# Side-chain substitutions in a minibinder against a DUF3515 protein

A phenylalanine on a strand stands out among the aliphatic and polar residues of the site examined here, on a DUF3515 domain-containing protein from Thermomonosporaceae. All structures and effects on binding come from a predictive model, so they are plausible estimates rather than measurements.

Target sequence: MIGACGDGAVQVPVPQPDTATERLCEGLRLPEKVRGQGRRDTSPSSPLTAAWGSPSIALRCGVPRPATLHPTSQLVTINGIDWFGQPVNRPVTFTAVARQAYVEVTVPPKYNPAGDVLIELGPLIKATIPKKPEGQI

Starting binder: DESDFDFNEYAKGFSEDDRNKAAIYFLDLPDEEGLRRALEYLRKNFSDEDYERIKEFFEKRYEYLRRQ

Predicted structure:
């Protein structure tokens, strides 16, 4: 749900990772703009979540491994980040995988092509969240 | 099957820049407007020979997704 003008906050569920994952995610330095859209407060307030624009692009760091992610799932690599797409989600969802924390990004169709969002966010994830051992996703 | 549309395997020989350019639009399939915009972008940014191969790959992916 997009946050109402009256309270200004975007409703973004806060993930519940273990302590190690939470520490990695807290190191993620998120930009003040994505696709030219300004950052908005999230509710609940959390360092694990972020939102930009209206309708909002949302990020959640430390989400569980996507239930539909299998060892043979097809991934798309952009700037060294392996993205697992869930194109049936509304809005469309992409999860950075094969790293020590799963980072979920949700992109409304207003911001198509969605890959431009991933281009902007990927380097921050790459700099902060180490890869899993080779062969693990 | 889905392995026929493995973008990373398809793009294995691309430069990182070319792979990123194509990947951005590959993620926007499956709608017809998205395909049209993707092909227009790819035609402008790849040689004619590369464009024809990329076009075929994108069209096959689009058709696959549309039938899901």
């Amino acid at each position: 749900m997009i946050g109402a003008c009256g309270d200004g906050a975007v409703q973004v569920p806060v993930p519940q990772p273990d302590t190690a994952t939470e520490r990695l995610c807290e190191g993620l330095r998120l930009p003040e703009k994505v696709r030219g859209q300004g950052r908005r407060d999230t509710s609940p307030s959390s360092p694990l979540t972020a939102a930009w624009g209206s309708p909002s692009i949302a990020l959640r760091c430390g989400v569980p491994r996507p239930a539909t992610l299998h060892p043979t799932s097809q991934l798309v690599t952009i700037n060294g980040i392996d993205w697992f797409g869930q194109p049936v989600n509304r809005p469309v969802t992409f999860t950075a995988v094969a790293r020590q924390a799963y980072v979920e990004v949700t992109v409304p169709p207003k911001y198509n092509p969605a890959g431009d969002v991933l281009i902007e966010l990927g380097p921050l994830i790459k700099a902060t969240i180490p890869k899993k051992p080779e062969g693990q996703i | 099957d889905e392995s026929d549309f493995d973008f990373n395997e398809y793009a294995k020989g691309f430069s990182e820049d070319d792979r990123n350019k194509a990947a951005i639009y590959f993620l926007d399939l499956p709608d017809e407007e998205g395909l049209r915009r993707a092909l227009e972008y790819l035609r402008k940014n790849f040689s004619d020979e590369d464009y024809e191969r990329i076009k075929e790959f994108f069209e096959k992916r689009y058709e696959y997704l549309r039938r899901q």

The binder has 68 residues, and every residue numbered above 68 below belongs to the target. The binder's opening loop and helix 1 lie along target residues Q74 to T77, while helix 2 meets V76, I78, N79, F94 and the stretch from P113 to I119.

## Candidate 1

The first substitutions are E to R at position 2, N to I at position 8 and F to V at position 26. Binder E2 touches Q74, N8 hydrogen-bonds to L75 and T77, and F26 rests on V76. Together they are predicted to impair binding greatly, and no reliable pose emerges. Isoleucine cannot supply asparagine's side-chain hydrogen bonds, which may contribute.

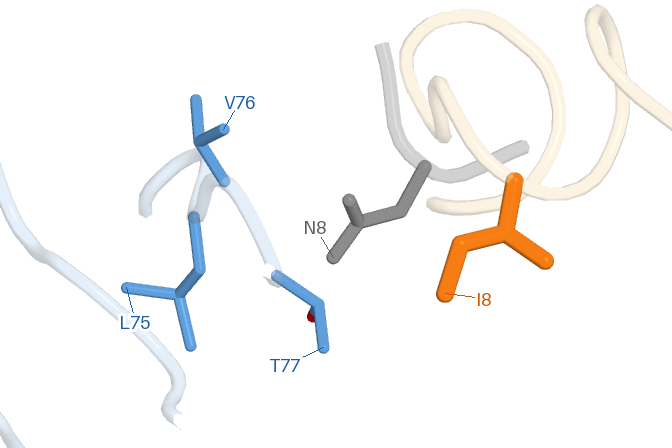
N to I at position 8 is shown beside L75, V76 and T77, with the old side chain gray, the new one orange and target residues blue. Here and below, any dashes link polar atoms that lie close in one sampled model; the description keeps to bonds found in a majority of the models.

## Candidate 2

The starting design next receives D to R at position 6, Y to R at position 25 and I to L at position 54. Loop residue D6 touches Q74, Y25 touches P113, and I54 in helix 4 has no stable target contact. This set is predicted to improve binding and is carried forward. R6 only grazes T72 to Q74, and R25 and L54 hold no contact, but E2 and the backbones of F5 and F7 gain hydrogen bonds with Q74. The opening loop may therefore sit better.

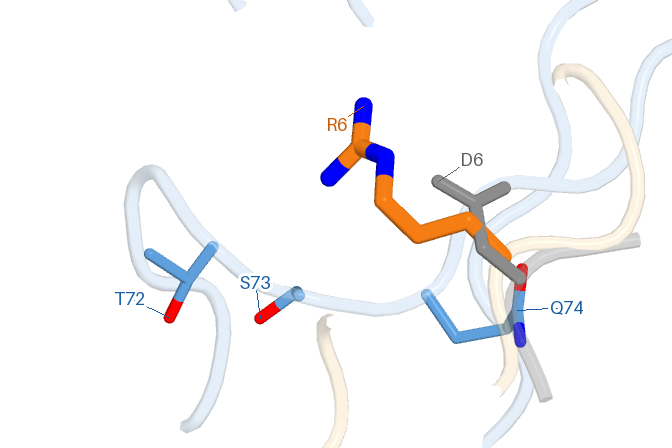
D to R at position 6 is shown with target T72, S73 and Q74.

## Candidate 3

Helix 2 takes E to S at position 16, A to Q at position 23 and F to Q at position 26. E16 brushes N79, A23 sits against I78, and F26 covers Q74 and V76. The candidate is expected to be a much weaker binder than the best design so far. It has no dependable pose, perhaps because polar glutamines suit the hydrophobic V76 and I78 poorly.

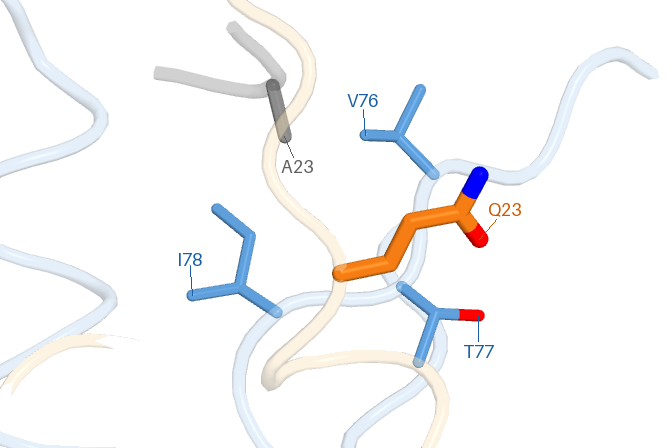
A to Q at position 23 is overlaid on the earlier pose, near target V76, T77 and I78.

## Candidate 4

This candidate combines E to L at position 2, N to L at position 20 and F to S at position 26. E2 hydrogen-bonds to the Q74 backbone, N20 to both the backbone and side chain of N79, and F26 lies against Q74 and V76. The combination is predicted to diminish binding sharply. Placement becomes uncertain, plausibly because hydrogen-bonding groups and an aromatic ring disappear together.

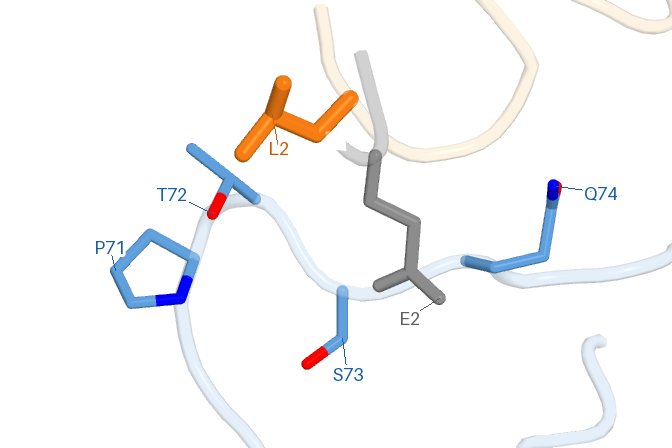
E to L at position 2 is superposed on the earlier pose, beside target P71 to Q74.

## Candidate 5

The substitutions are R to Y at position 6, N to Q at position 20 and I to S at position 24. R6 skims T72 to Q74, N20 bonds to N79, and I24 contacts P113 and G115. A far weaker binder is expected, with no trustworthy pose. Glutamine may hold its amide too far out for N79, and serine offers little hydrophobic surface.

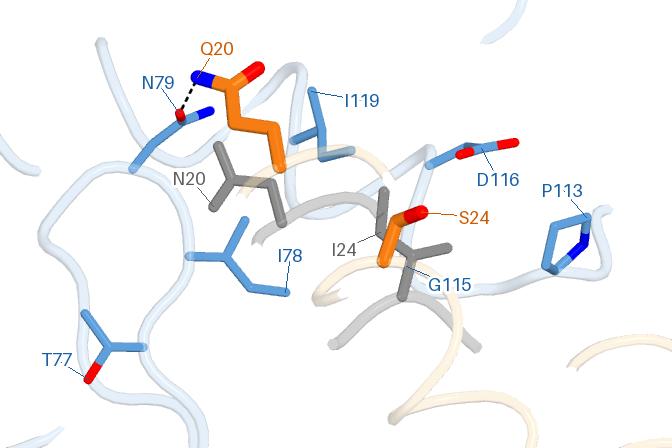
I to S at position 24 and N to Q at position 20 appear with target residues including N79, P113, G115 and I119.

## Candidate 6

R to Q at position 6 accompanies E to W at position 16 and D to N at position 28. R6 and E16 make only glancing contacts, while D28 rests on P113. These substitutions are predicted to impair binding severely, leaving the pose unresolved. The modest original contacts do not explain so large an effect.

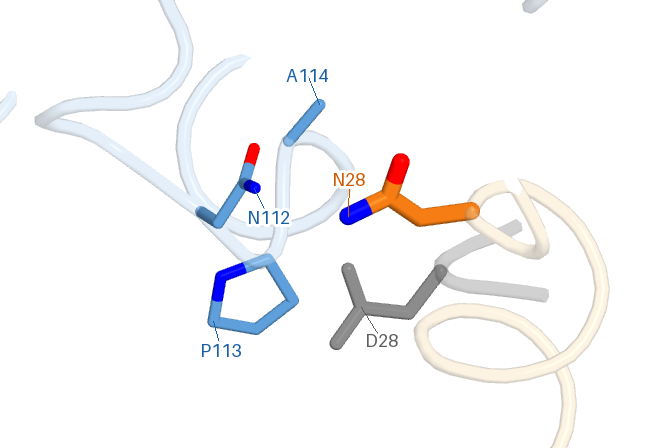
D to N at position 28 is shown near target N112, P113 and A114.

## Candidate 7

Here the binder takes E to I at position 16, N to E at position 20 and R to H at position 37. E16 grazes N79, N20 hydrogen-bonds to it, and R37 in helix 3 brushes N112. The set is predicted to diminish binding greatly, and no reliable complex results. Glutamate's charged side chain cannot donate a hydrogen bond, which probably hinders pairing with N79.

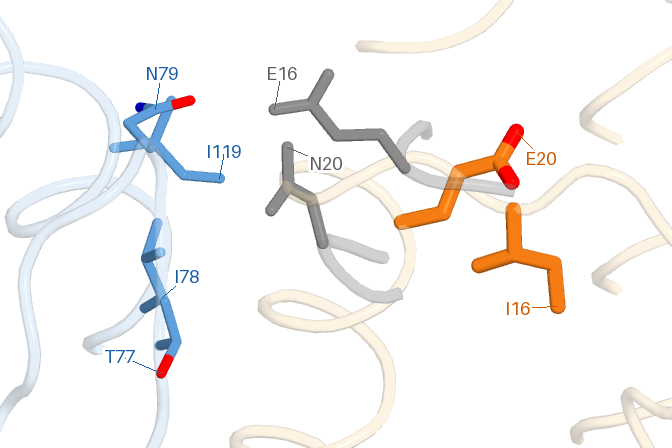
N to E at position 20 and E to I at position 16 appear with target T77, I78, N79 and I119.

## Candidate 8

This candidate pairs S to E at position 3 with D to E at position 28. S3 has no lasting target contact, and D28 touches P113. The pair is predicted to boost binding, giving a new best design so far. E28 stays on P113, E3 just reaches Q74, and E2 loses its hold on Q74. The longer acid may fit P113 better, but the contacts offer no clear explanation.

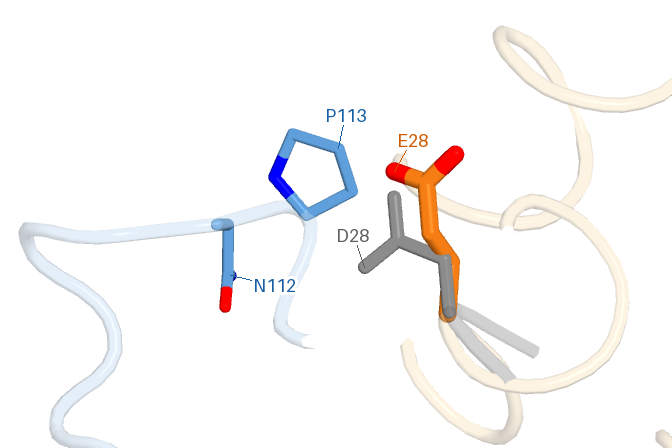
D to E at position 28 is shown beside target N112 and P113.

## Candidate 9

D to E at position 4, P to N at position 30 and N to R at position 45 all replace residues without stable target contacts. The result is expected to be a stronger binder, and all three are kept. N30, in the loop after helix 2, now touches R90, and binder D31 forms a salt bridge with that arginine. E4 and R45 remain unengaged. Removing proline may free the loop to approach the target.

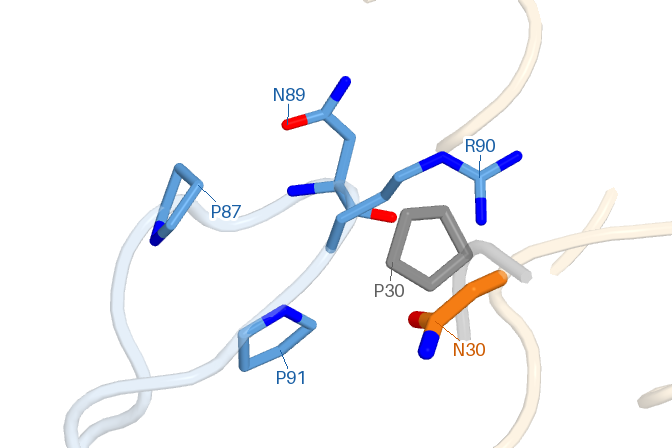
P to N at position 30 is shown with target P87, N89, R90 and P91.

## Candidate 10

The substitutions are N to G at position 20 and R to E at position 61. N20 bonds to N79 and nestles against I78 and I119, while R61 in helix 4 touches Q74. They are predicted to impair binding heavily, and the pose is uncertain. Glycine removes the side chain that engaged three target residues, although the charge reversal may also matter.

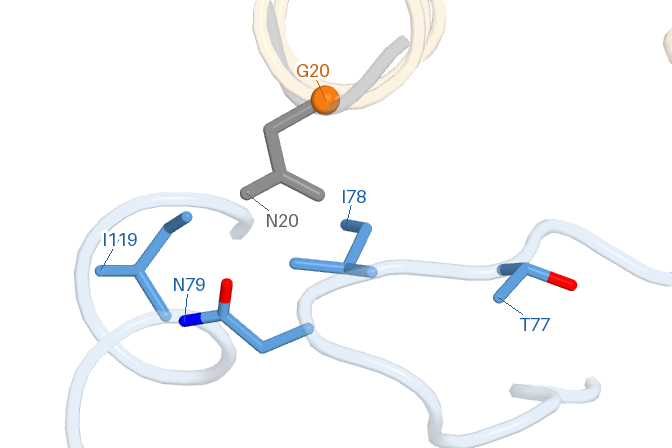
N to G at position 20 is overlaid on the earlier pose, near target T77 to N79 and I119.

## Candidate 11

R to D at position 6 comes with R to L at position 25. In the best design so far, R6 hydrogen-bonds to the T72 backbone and R25 lightly touches P113. This candidate is expected to be a much weaker binder. D6 only grazes Q74, and L25 holds no contact. Contacts appear elsewhere with W83, P87 and G115, but the F7 bond to Q74, the N20 bond to the N79 backbone and the I24 contact with P113 vanish, suggesting an unfavorable shift of the binder.

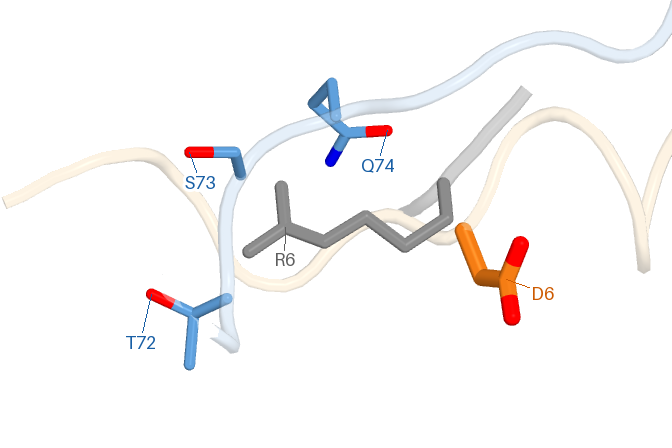
R to D at position 6 is shown beside target T72, S73 and Q74.

## Candidate 12

N to F at position 8 and N to M at position 20 replace the amides that hydrogen-bond to L75, T77 and N79. The pair is predicted to diminish binding steeply. No dependable pose remains, probably because hydrophobic side chains cannot satisfy the backbone groups along this target segment.

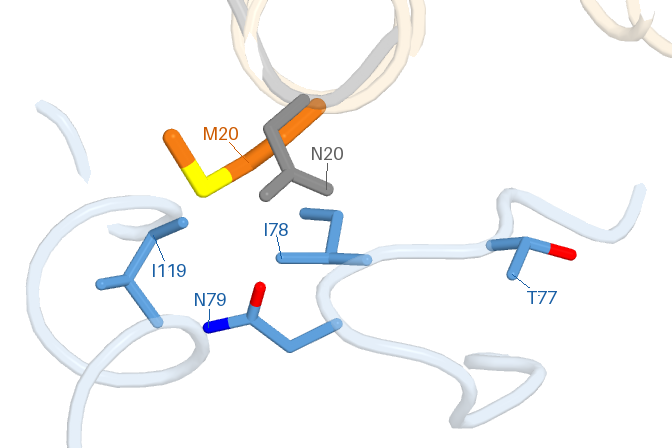
N to M at position 20 is superposed on the earlier pose, with target T77 to N79 and I119.

## Candidate 13

This candidate carries R to N at position 6, N to M at position 8 and N to F at position 30. R6 bonds to T72, N8 bonds to L75 and T77, and N30 leans on R90. A far weaker binder is expected, and its placement is unresolved. Losing the N8 amide is a likely contributor, though it is not isolated here.

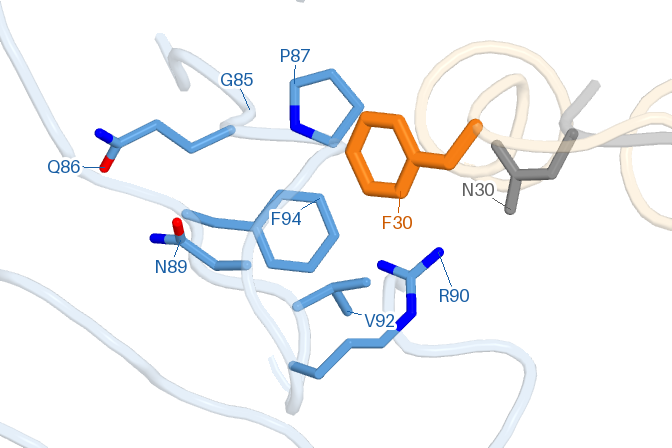
N to F at position 30 appears among target residues including P87, R90, V92 and F94.

## Candidate 14

F to P at position 7 is paired with E to D at position 28. F7 in helix 1 covers V76 and bonds to Q74 through its backbone, while E28 touches P113. The pair is predicted to impair binding greatly, with no reliable pose. Earlier designs dock with D28, so suspicion falls on proline, which lacks both an aromatic ring and a backbone NH.

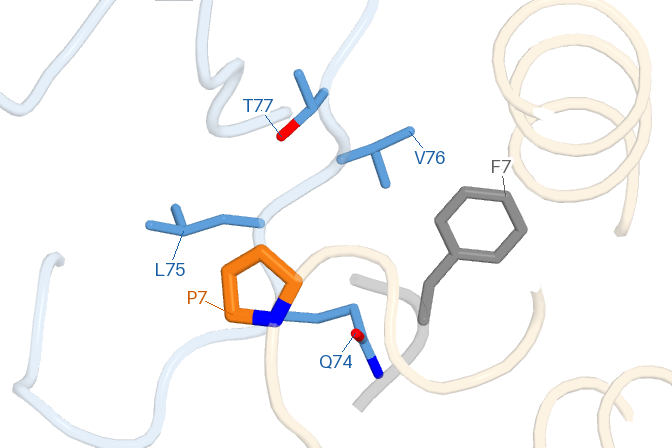
F to P at position 7 is overlaid on the earlier pose, along target Q74 to T77.

## Candidate 15

The substitutions are E to S at position 28, Y to E at position 41 and E to A at position 56. Of the original residues, only E28 steadily touches the target, at P113. The set is predicted to diminish binding. S28 keeps that contact and adds a hydrogen bond to the G115 backbone, while E41 and A56 stay unengaged, so the contacts do not explain the decline.

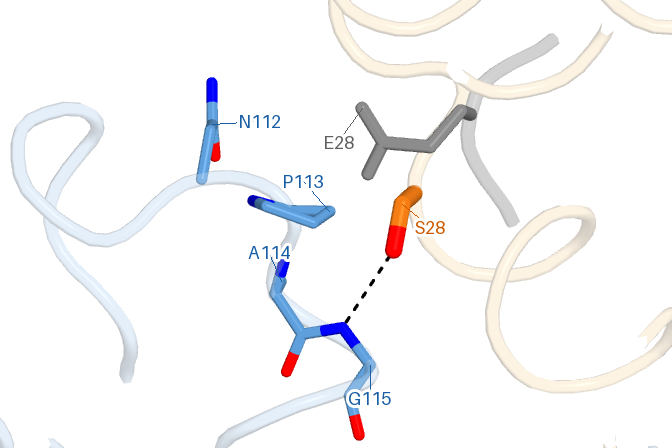
E to S at position 28 is shown with target N112 to G115.

## Candidate 16

N to H at position 8 accompanies I to S at position 24. N8 bonds to L75 and T77, and I24 fits against P113, G115 and I119. The candidate is expected to be a much weaker binder. H8 touches T77 without hydrogen bonding, F7 loses Q74 and V76, and R6 loses its bond to T72. S24 retains G115 and bonds to D116, which also gains a salt bridge with R25. These new polar contacts apparently cannot offset the losses.

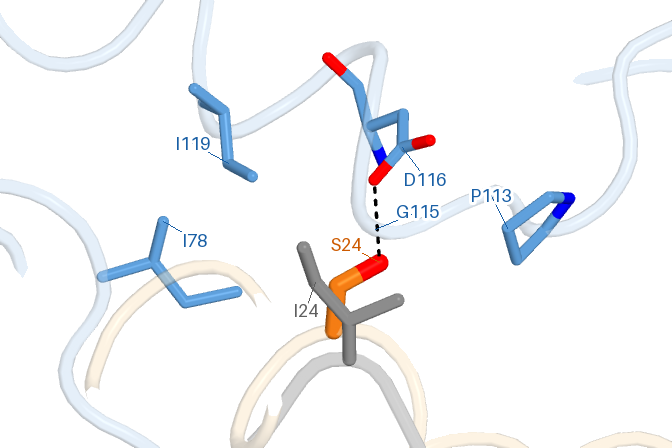
I to S at position 24 is shown with target I78, P113, G115, D116 and I119.

## Candidate 17

Here the substitutions are F to S at position 7 and R to Y at position 61. Both original residues contact Q74, and F7 also covers V76. They are predicted to impair binding severely, leaving no trustworthy pose. Serine keeps a backbone NH, so loss of the ring may matter, although Y61 could share responsibility.

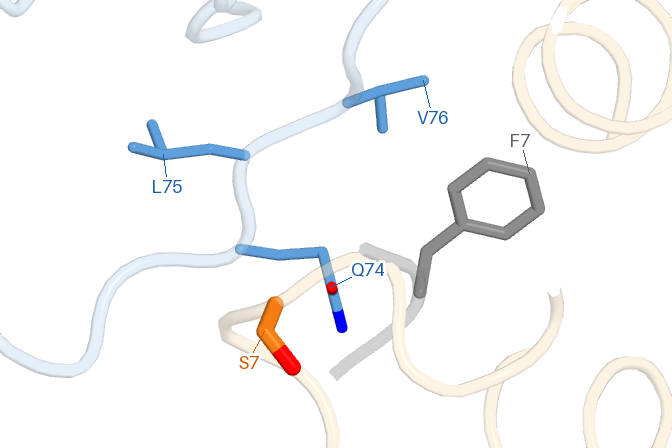
F to S at position 7 is superposed on the earlier pose, beside target Q74, L75 and V76.

## Candidate 18

Y to V at position 10 in helix 1 joins A to L at position 22 in helix 2. Neither original residue has a stable target contact. The pair is predicted to improve binding and is kept. V10 and L22 are likewise unengaged, but N30 and L65 now reach P87, while the R90 contacts and the R6 bond to T72 are lost. Altered packing within the binder is a possible cause.

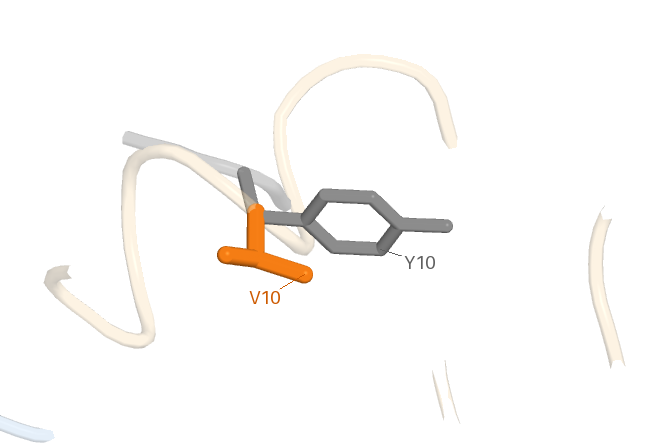
Y to V at position 10 is shown with no target residue close enough to draw.

## The final design and what the target favors

Candidate 18 is the best overall and is expected to be a much stronger binder than the starting design. It accumulates the substitutions of candidates 2, 8, 9 and 18.

Final binder: DEEEFRFNEVAKGFSEDDRNKLAIRFLELNDEEGLRRALEYLRKRFSDEDYERLKEFFEKRYEYLRRQ

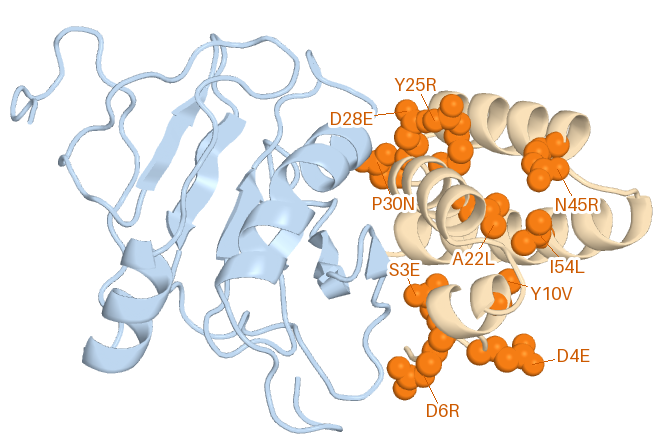
The final complex is shown with the target pale blue, the binder pale orange and side chains that differ from the start as orange spheres.

The predictions favor short amides at binder positions 8 and 20, where asparagines hydrogen-bond to the backbones and side chains of target T77 and N79. Around them, they favor hydrophobic packing: F7 and F26 on V76, a small A23 on I78, L27 on V76 and F94, and I24 against P113, G115 and I119. Backbone bonds from F5 and F7 to Q74, arginine at position 6 and glutamate at position 28 complete the favored pattern.

Every candidate replacing F7, N8, N20, A23, I24 or F26 is predicted to bind far more weakly, although none changes one of these alone. The predictions thus argue against removing or lengthening the two amides, or making the hydrophobic contacts polar. They favor keeping that center intact while varying the loops, the interface rim and positions that do not touch the target.